Q: The target is an SCP2 domain-containing protein from a viral metagenome.

Target sequence: MLGNELVLLHKVISVTSAEFVTIMSWTGEPGYRYRVNEIFYDTTWLGADGNAEVEMKIDGKTVDSIKNDPDTLPDLYLFLIIQGRLTINSLKLRFRSDGTNEALIEFYLSMIKEKI

Starting antibody Fv, numbered sequentially along each chain: VH: DVQLQESGPSLVKPSQTLSLTCSVTGDSVTSRIRSWIRKFPGNRLEYMGYVLYQGMAVYNPSLKSRISITRDTSKNQYYLDLNSVTTEDTATYYCANNGLDYWGQGTLVTVSA VL: DIVLTQSPATLSVTPGNSVSLSCRASQSIGKFLHWYQQKSHESPRLLIKAATVRESGIPSRFSGSGSGTDFTLSINSVETEDFGMYFCQQYYEDIRTFGGGTKLEIK

The two are predicted to dock like this:
């Protein structure tokens, strides 16, 4: 018995708010270890490019905090390929726009769930 | 500049495995999440599944026991395998980006004895 | 599964007239709906993203409206190149689903 399970988290959400909106708030099940395979998110403006900020926390610590530049780099994205080298217990991803412009956010997290 | 092109047999016998290739040019196969879609006679579209950047695939539950999506980064290709086909699997098969903003030309596969 | 029901199944129109195509979702999907056009022997073409936003290069005679469960694609002053199939597609879930389509044909 391997005890391993592939876990995929996915979320699509539309954000216009100037206040942070939680895209994903995840906590692992007690008794299990979660080894991250891939983390990524992408933003797409559905109209005019706006001002945006993304914040990702892993195990309560901010690991990514980025603002776009709507003129030169309007989309916020992350492609992080870890291949099981990082164990996590929680992840929180938050995003805000500027109150006017609408962004589509897609988020994927793939992990290997292992019994401790 | 970017092109997706489906290839494979146009005729497959029932109970066999349908195998298709999507060749990607002008872009790396790993630069986007890639998907397979099919269109049945009568114009019904079905999203079959997708493959993530590291090669993990996610499938439509209706196909889970029969479908496999894989890729080969050295050939810049990704693949569809559909096992145990019946005449009801006759369709035009498309590869596409996961956002479905760009599609290949499609390839008709007929399942017939 | 999120079911998208398109109506009418077929719509006959004389070029120059305007039409509206309906798509209804079995549950609220917010604005997470795309519209596609597919002409004979061609791949689907994205027209409207997020219910209301024209894709780059799409003529202004195409417009989309709606949110939640009821969505409309409008074509003002239909041109001869507009005839073909039109599909709605939800992307609220990672496994997408499509409507059954509306065939737009010359009267």
């Amino acid at each position: 018995m391997l005890g391993n399970e592939l876990v995929l988290l996915h979320k699509v959400i539309s954000v216009t708010s100037a206040e942070f909106v939680t895209i994903m708030s995840w906590t692992g099940e007690p008794g299990y270890r979660y080894r991250v395979n891939e983390i990524f998110y992408d933003t797409t403006w559905l109209g005019a490019d706006g001002n945006a900020e993304v914040e990702m926390k892993i195990d309560g610590k901010t690991v990514d905090s980025i603002k776009n530049d709507p003129d030169t780099l309007p989309d916020l994205y992350l492609f992080l390929i870890i291949q099981g080298r990082l164990t996590i217990n929680s992840l929180k991803l938050r995003f805000r726009s500027d109150g006017t412009n609408e962004a589509l956010i897609e988020f994927y997290l793939s992990m290997i769930k292992e019994k401790i | 500049d970017v092109q997706l092109q489906e290839s494979g047999p146009s005729l497959v016998k029932p109970s066999q495995t349908l195998s298709l290739t999507c060749s990607v040019t002008g872009d790396s196969v790993t630069s986007r999440i890639r998907s397979w879609i099919r269109k049945f006679p009568g114009n019904r579209l079905e999203y079959m599944g997708y493959v993530l950047y590291q090669g993990m695939a996610v499938y439509n539950p209706s196909l889970k026991s029969r479908i496999s999506i894989t890729r080969d980064t050295s050939k810049n290709q990704y693949y569809l395998d559909l096992n145990s086909v019946t005449t009801e699997d006759t369709a035009t098969y498309y590869c596409a980006n996961n956002g479905l903003d760009y599609w290949g030309q499609g390839t008709l596969v007929t399942v017939s004895a | 599964d999120i079911v998208l029901t398109q109506s009418p199944a077929t719509l006959s129109v004389t070029p120059g007239n305007s039409v509206s195509l309906s798509c209804r979702a079995s549950q609220s999907i917010g604005k997470f709906l795309h519209w596609y056009q597919q002409k004979s022997h061609e791949s689907p073409r994205l027209l409207i993203k997020a219910a209301t936003v024209r894709e780059s290069g799409i003529p202004s005679r195409f417009s989309g409206s709606g949110s939640g469960t009821d969505f409309t694609l409008s074509i003002n002053s239909v041109e001869t190149e507009d005839f073909g199939m039109y599909f709605c597609q939800q992307y609220y879930e990672d496994i997408r689903t499509f409507g059954g389509g509306t065939k737009l044909e010359i009267k």

The structures and binding changes all come from a computational model, and none is measured.

The first trial is R to L at position 96 of the light chain, in CDR-L3, where the arginine forms a salt bridge with target E106. What happens?

A: The variant is predicted to bind far more weakly than the start, which remains the running best. The model cannot place it reliably on the target. Leucine has no charge to pair with the glutamate, which may account for the loss.

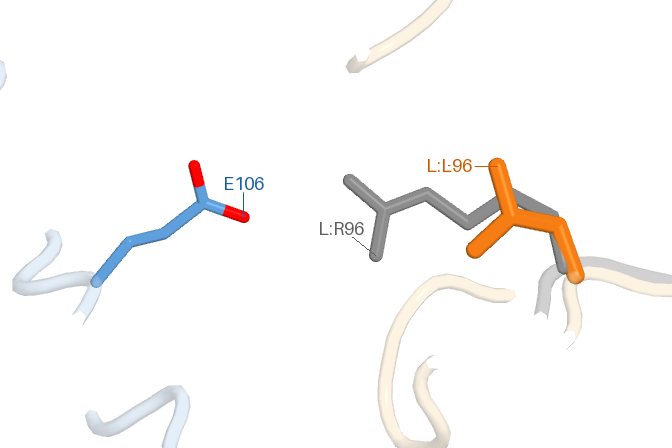
Light R to L at position 96 is overlaid on the earlier pose near target E106, with the old side chain gray, the new one orange and target residues blue. Throughout, dashed lines are the polar contacts of just the one model drawn; some don't hold up in repeat predictions, and the text doesn't count them.

Q: Heavy Q54, in CDR-H2, has a backbone hydrogen bond to target E38 and rests against target I81 and Q83. What about Q to R at position 54?

A: Predicted binding is greatly reduced, and no trustworthy complex emerges. The longer, charged arginine may not fit where glutamine does.

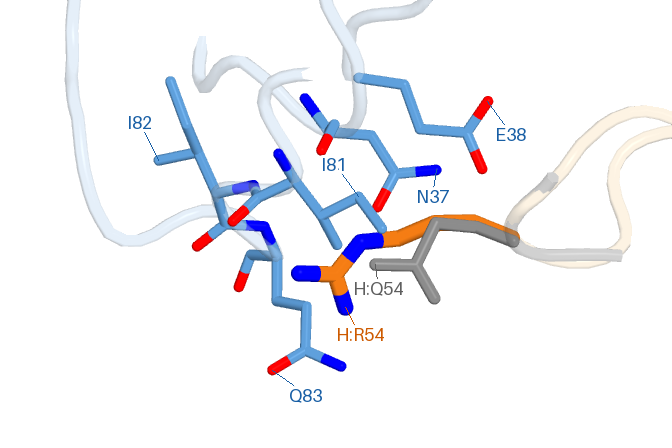
Heavy Q to R at position 54 is overlaid near target E38, I81 and Q83.

Q: Back at light R96 and its salt bridge to target E106, what does R to K at position 96 do?

A: It is predicted to improve binding, and the lysine is carried forward in the running best. In this structure it only grazes target Y108, without the salt bridge, while heavy Y53 gains packing against target E38 and light K31 against target E102. A smaller side chain that stays positive may let the surrounding loops settle better.

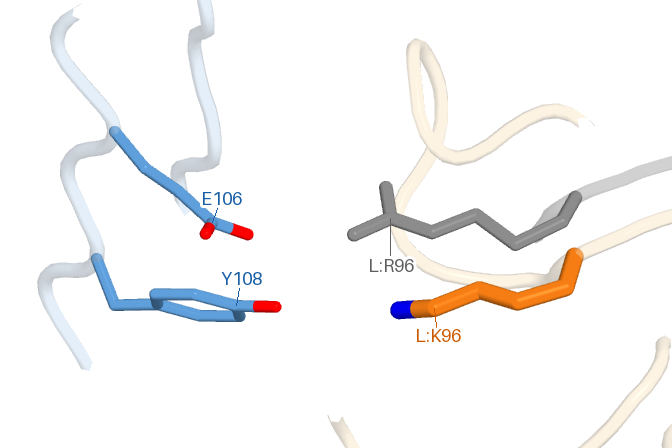
Light R to K at position 96 is shown with target E106 and Y108.

Q: Light D94, in CDR-L3, lies against target H10. How does D to E at position 94 compare with the running best?

A: It is predicted to bind much worse, and its placement is uncertain. The charge is the same, so the extra length is the likely problem.

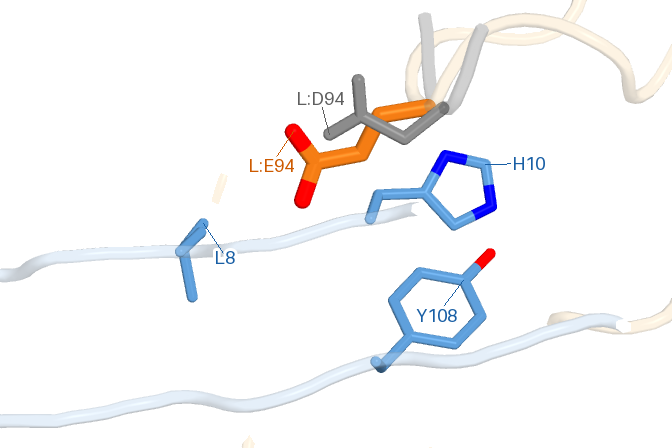
Light D to E at position 94 is shown with target L8, H10 and Y108.

Q: In CDR-L1, light F32 covers target V12, I13 and L104. What follows from F to M at position 32?

A: The substitution is predicted to be very harmful, leaving no dependable structure. Methionine is also hydrophobic, but its flexible chain may be a poor replacement for a flat, rigid ring on this patch.

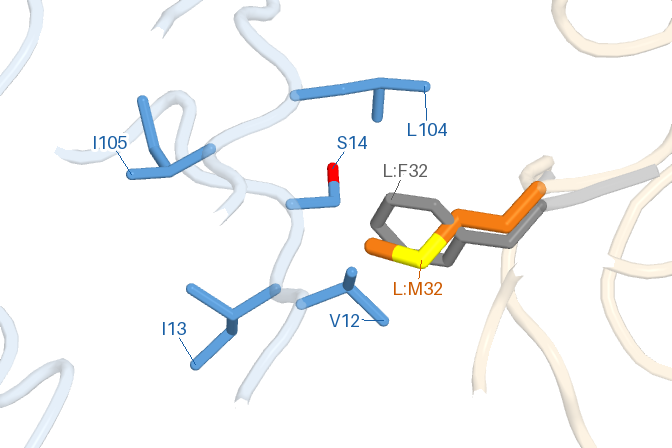
Light F to M at position 32 is overlaid near target V12, I13 and L104.

Q: Heavy I33, in CDR-H1, touches target F40. What about I to V at position 33?

A: This is predicted to impair binding severely, and the model settles on no clear arrangement. Valine is just one carbon smaller, which suggests that reaching the target's aromatic ring takes the full isoleucine.

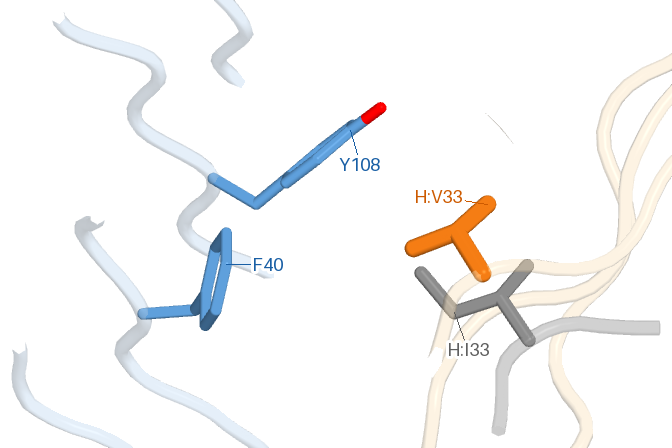
Heavy I to V at position 33 is shown with target F40 and Y108.

Q: Heavy Y50, in CDR-H2, leans on target Y108. How does Y to N at position 50 fare?

A: Predicted binding is sharply reduced. The new contacts cannot be read with confidence, but a short amide probably cannot replace the packing between the tyrosine rings.

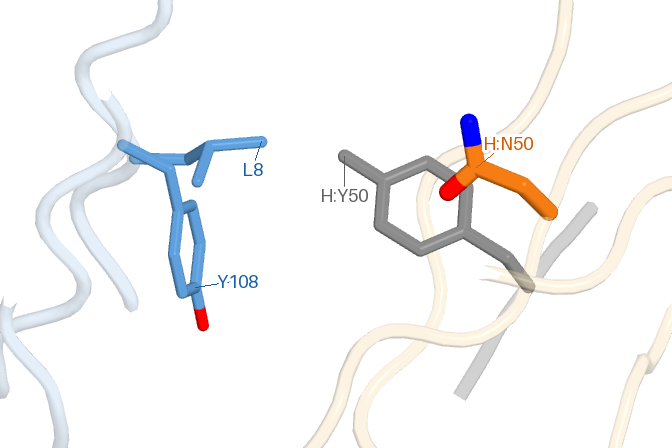
Heavy Y to N at position 50 is shown with target L8 and Y108.

Q: Returning to light F32, over target V12, I13 and L104, what does F to W at position 32 do?

A: The variant is predicted to bind far more weakly, with no reliable placement. Being aromatic appears not to be enough, and the larger indole may overfill the space.

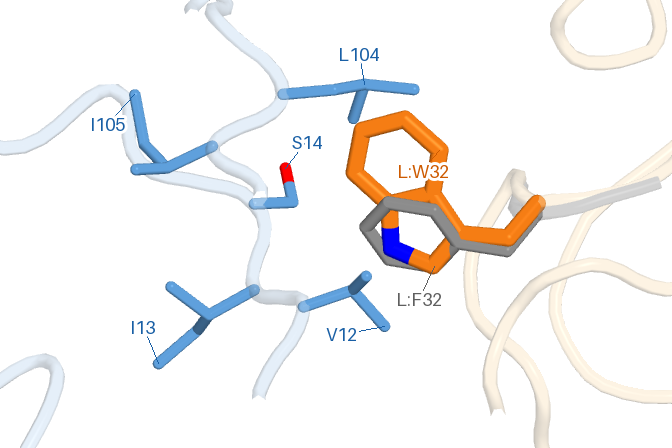
Light F to W at position 32 is overlaid near target V12, I13 and L104.

Q: Light K31, in CDR-L1, lies against target L46 and E102 and forms a salt bridge with the latter. What about K to N at position 31?

A: It is predicted to be very harmful, and the complex is too uncertain to interpret. Asparagine is short and neutral, so it probably gives up both the charge pairing and the packing along lysine's carbon chain.

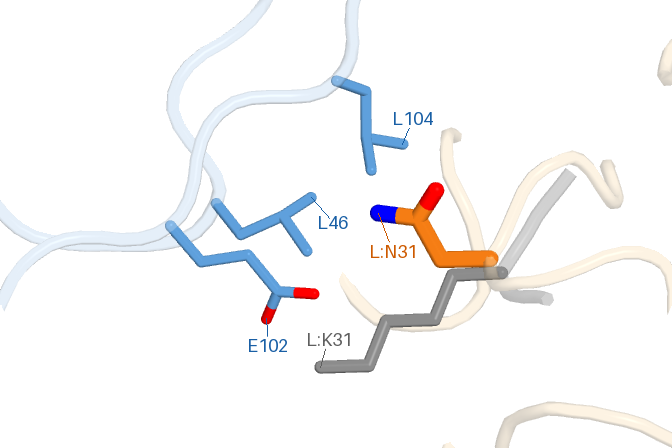
Light K to N at position 31 is overlaid near target L46, E102 and L104.

Q: Heavy L52, in CDR-H2, only brushes target L8, E38, Y108 and S110. What comes of L to N at position 52?

A: The design is predicted to bind much worse and has no convincing bound structure. Even a loosely fitting leucine may supply nonpolar cover that a polar amide cannot.

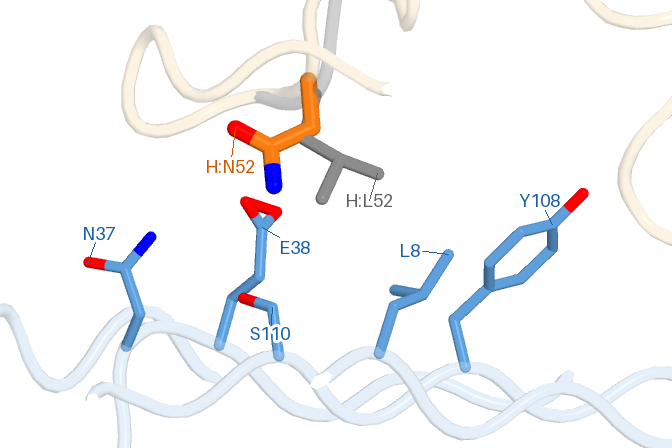
Heavy L to N at position 52 is overlaid near target L8, E38, Y108 and S110.

Q: From the same heavy-chain leucine and its glancing contacts, what about L to F at position 52?

A: This variant is predicted to bind more tightly and becomes the running best, with heavy F52 joining light K96. The ring packs against target L8, E38, Y108 and S110, probably filling space that leucine leaves open.

Elsewhere, heavy Y53 gains contact with target I81, heavy M56 reaches target S110, and light K96 forms a hydrogen bond to target Y108. In exchange, heavy Y53 loses its packing on target E38, heavy Q54 a hydrogen bond to target Q83, and light K31 its packing on target E102.

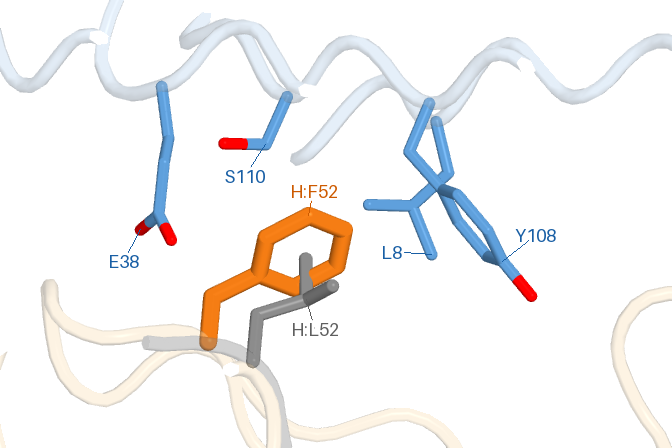
Heavy L to F at position 52 is shown with target L8, E38, Y108 and S110.

Q: Light Y91, in CDR-L3, skims target H10, V12, L104 and E106. What does Y to P at position 91 do?

A: Predicted binding is reduced relative to the running best. Proline still skims target H10, V12 and E106, but not L104. Light A50 replaces light K31 against target L46, and light Y92 loses its packing on target V12. Removing the aromatic ring and constraining the backbone may shift the neighboring residues.

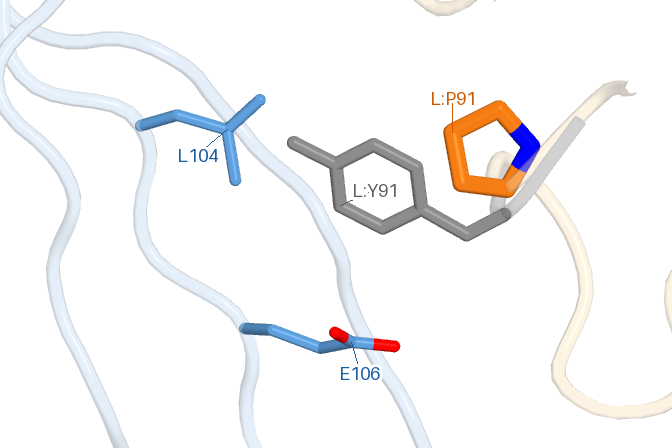
Light Y to P at position 91 is shown with target L104 and E106.

Q: Light D94 now sits against target H10 and Y108. How does D to F at position 94 fare?

A: It is predicted to impair binding greatly. The ring keeps those partners and adds target L8, while heavy Y53 gains target Q83, heavy M56 target I112, and light A50 target T44. However, heavy Y50 loses its packing on target Y108, heavy F52 on target L8, and heavy Q54 on target N37. The added bulk may displace contacts that matter more than those it creates.

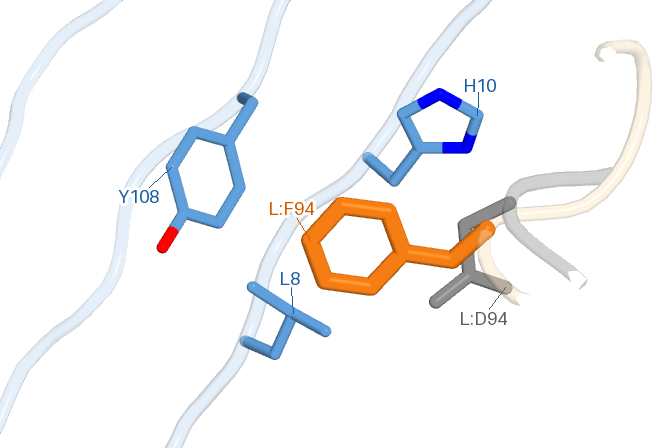
Light D to F at position 94 is shown with target L8, H10 and Y108.

Q: Back at light Y91, with its faint contacts to target H10, V12, L104 and E106, what about Y to N at position 91?

A: The variant is predicted to bind far worse and cannot be positioned with confidence. Such faint contacts do not explain so large a loss, though the ring may support the loop's shape.

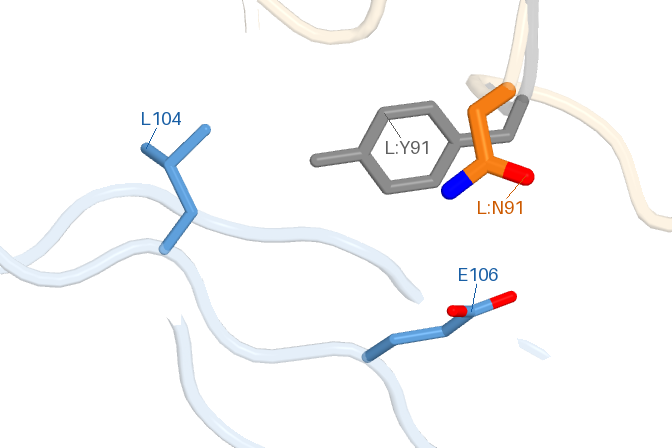
Light Y to N at position 91 is overlaid near target L104 and E106.

Q: Heavy F52 rests on target L8, E38, Y108 and S110. What happens with F to G at position 52?

A: Predicted binding is greatly reduced, with no well-defined complex. Glycine removes the side chain and may loosen the loop. Together with asparagine and leucine, it suggests that this site favors a large hydrophobic residue.

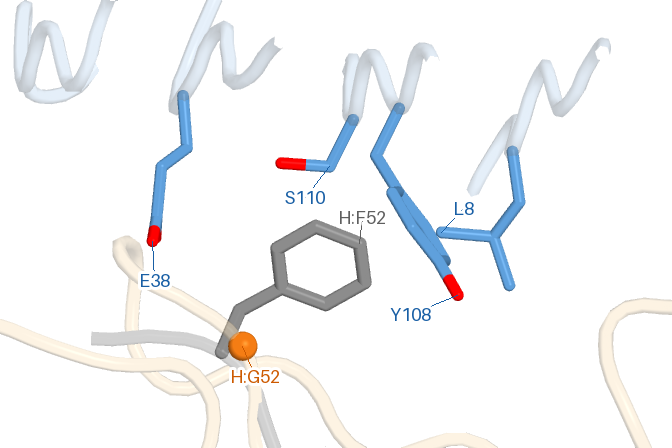
Heavy F to G at position 52 is overlaid near target L8, E38, Y108 and S110.

Q: And F to G at position 32 of the light chain, where the ring meets target V12, I13 and L104?

A: That is predicted to be very harmful, and the binding geometry is unresolved. Glycine would leave the hydrophobic patch uncovered. Since methionine and tryptophan also fare poorly, phenylalanine's size and shape both seem to matter.

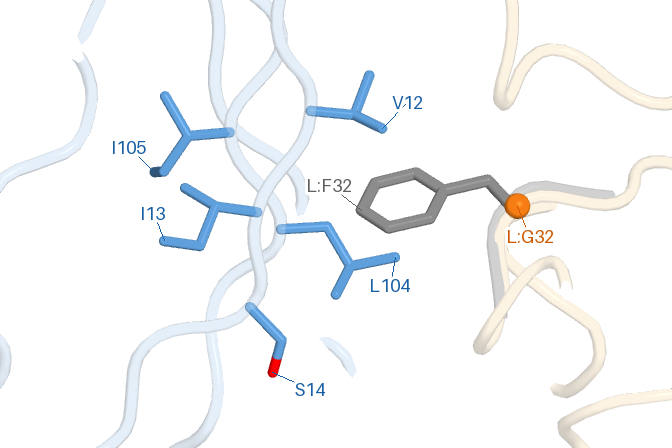
Light F to G at position 32 is overlaid near target V12, I13 and L104.

Q: Light Y92, in CDR-L3, lies against target V12. What does Y to G at position 92 do?

A: The design is predicted to bind much more weakly. Glycine only grazes target H10 and V12. Heavy M56 trades target L8 and S110 for target N37 and I112, and light A50 replaces light K31 at target L46. Losing the ring may therefore alter how both chains sit.

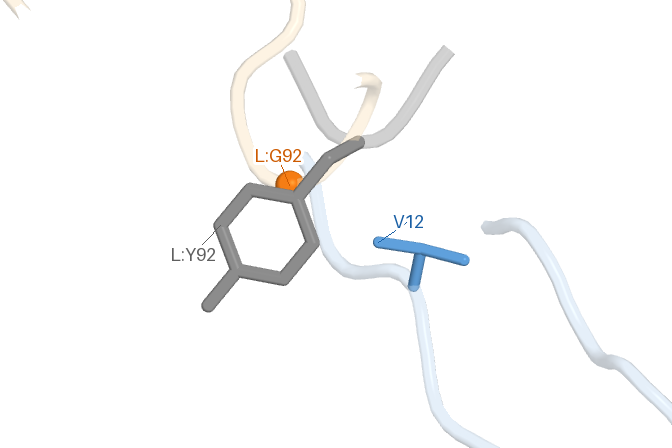
Light Y to G at position 92 is shown with target V12.

Q: Heavy Y53, in CDR-H2, has a backbone hydrogen bond to target E38 and contacts target F79 and I81. What about Y to R at position 53?

A: It is predicted to impair binding severely, and the model offers no reliable structure. Arginine could in principle keep a backbone bond, but its charged tip probably suits those hydrophobic neighbors poorly.

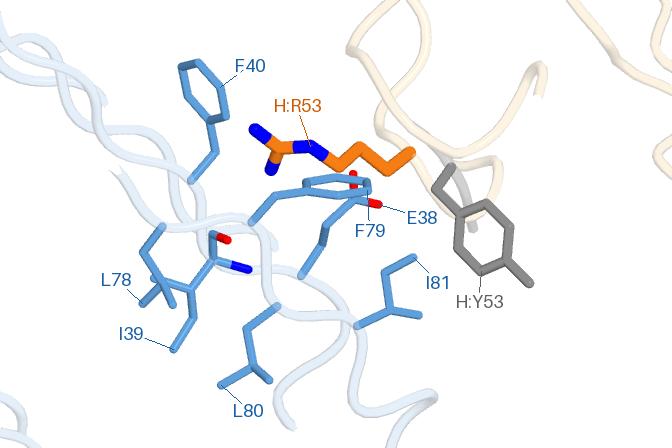
Heavy Y to R at position 53 is overlaid near target E38, F79 and I81.

Q: Which design is best overall?

A: It carries R to K at position 96 of the light chain and L to F at position 52 of the heavy chain. It is predicted to bind far better than the start, with moderate confidence in the modelled interface.

Final design: VH: DVQLQESGPSLVKPSQTLSLTCSVTGDSVTSRIRSWIRKFPGNRLEYMGYVFYQGMAVYNPSLKSRISITRDTSKNQYYLDLNSVTTEDTATYYCANNGLDYWGQGTLVTVSA VL: DIVLTQSPATLSVTPGNSVSLSCRASQSIGKFLHWYQQKSHESPRLLIKAATVRESGIPSRFSGSGSGTDFTLSINSVETEDFGMYFCQQYYEDIKTFGGGTKLEIK

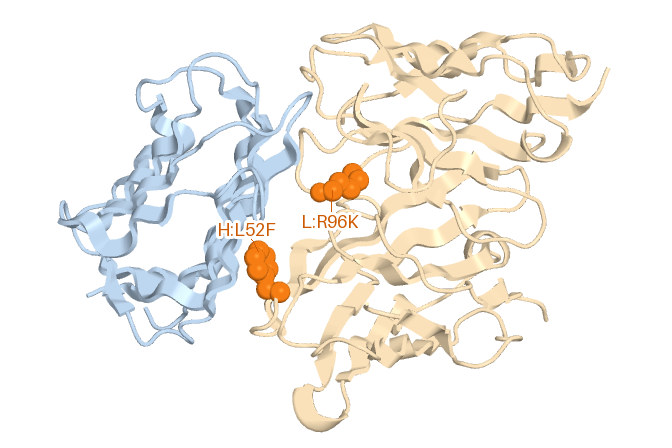
The whole final complex shows the target in pale blue and the binder in pale orange, with side chains that differ from the start as orange spheres.

Q: What does this target want from a binder?

A: The predictions favor closely fitted hydrophobic side chains across its strands. Around target Y108, that means isoleucine at heavy 33, tyrosine at heavy 50 and phenylalanine at heavy 52. Heavy Y53 covers target F79 and I81, and both it and heavy Q54 make backbone hydrogen bonds to target E38. Near target V12, the model prefers phenylalanine at light 32 and tyrosines at light 91 and 92.

The predictions also favor lysines facing the target's glutamates. In the final model, light K31 pairs with target E102, and light K96 pairs with target E106 while hydrogen bonding to target Y108. Beside target H10, a short aspartate suits light 94.

They argue against shrinking the hydrophobic residues or making them polar, removing the positive charge at light 31 or 96, enlarging light 32 or 94, and placing arginine at heavy 53 or 54. Added bulk is predicted to help at heavy 52, where a hydrophobic side chain starts out only just reaching the target.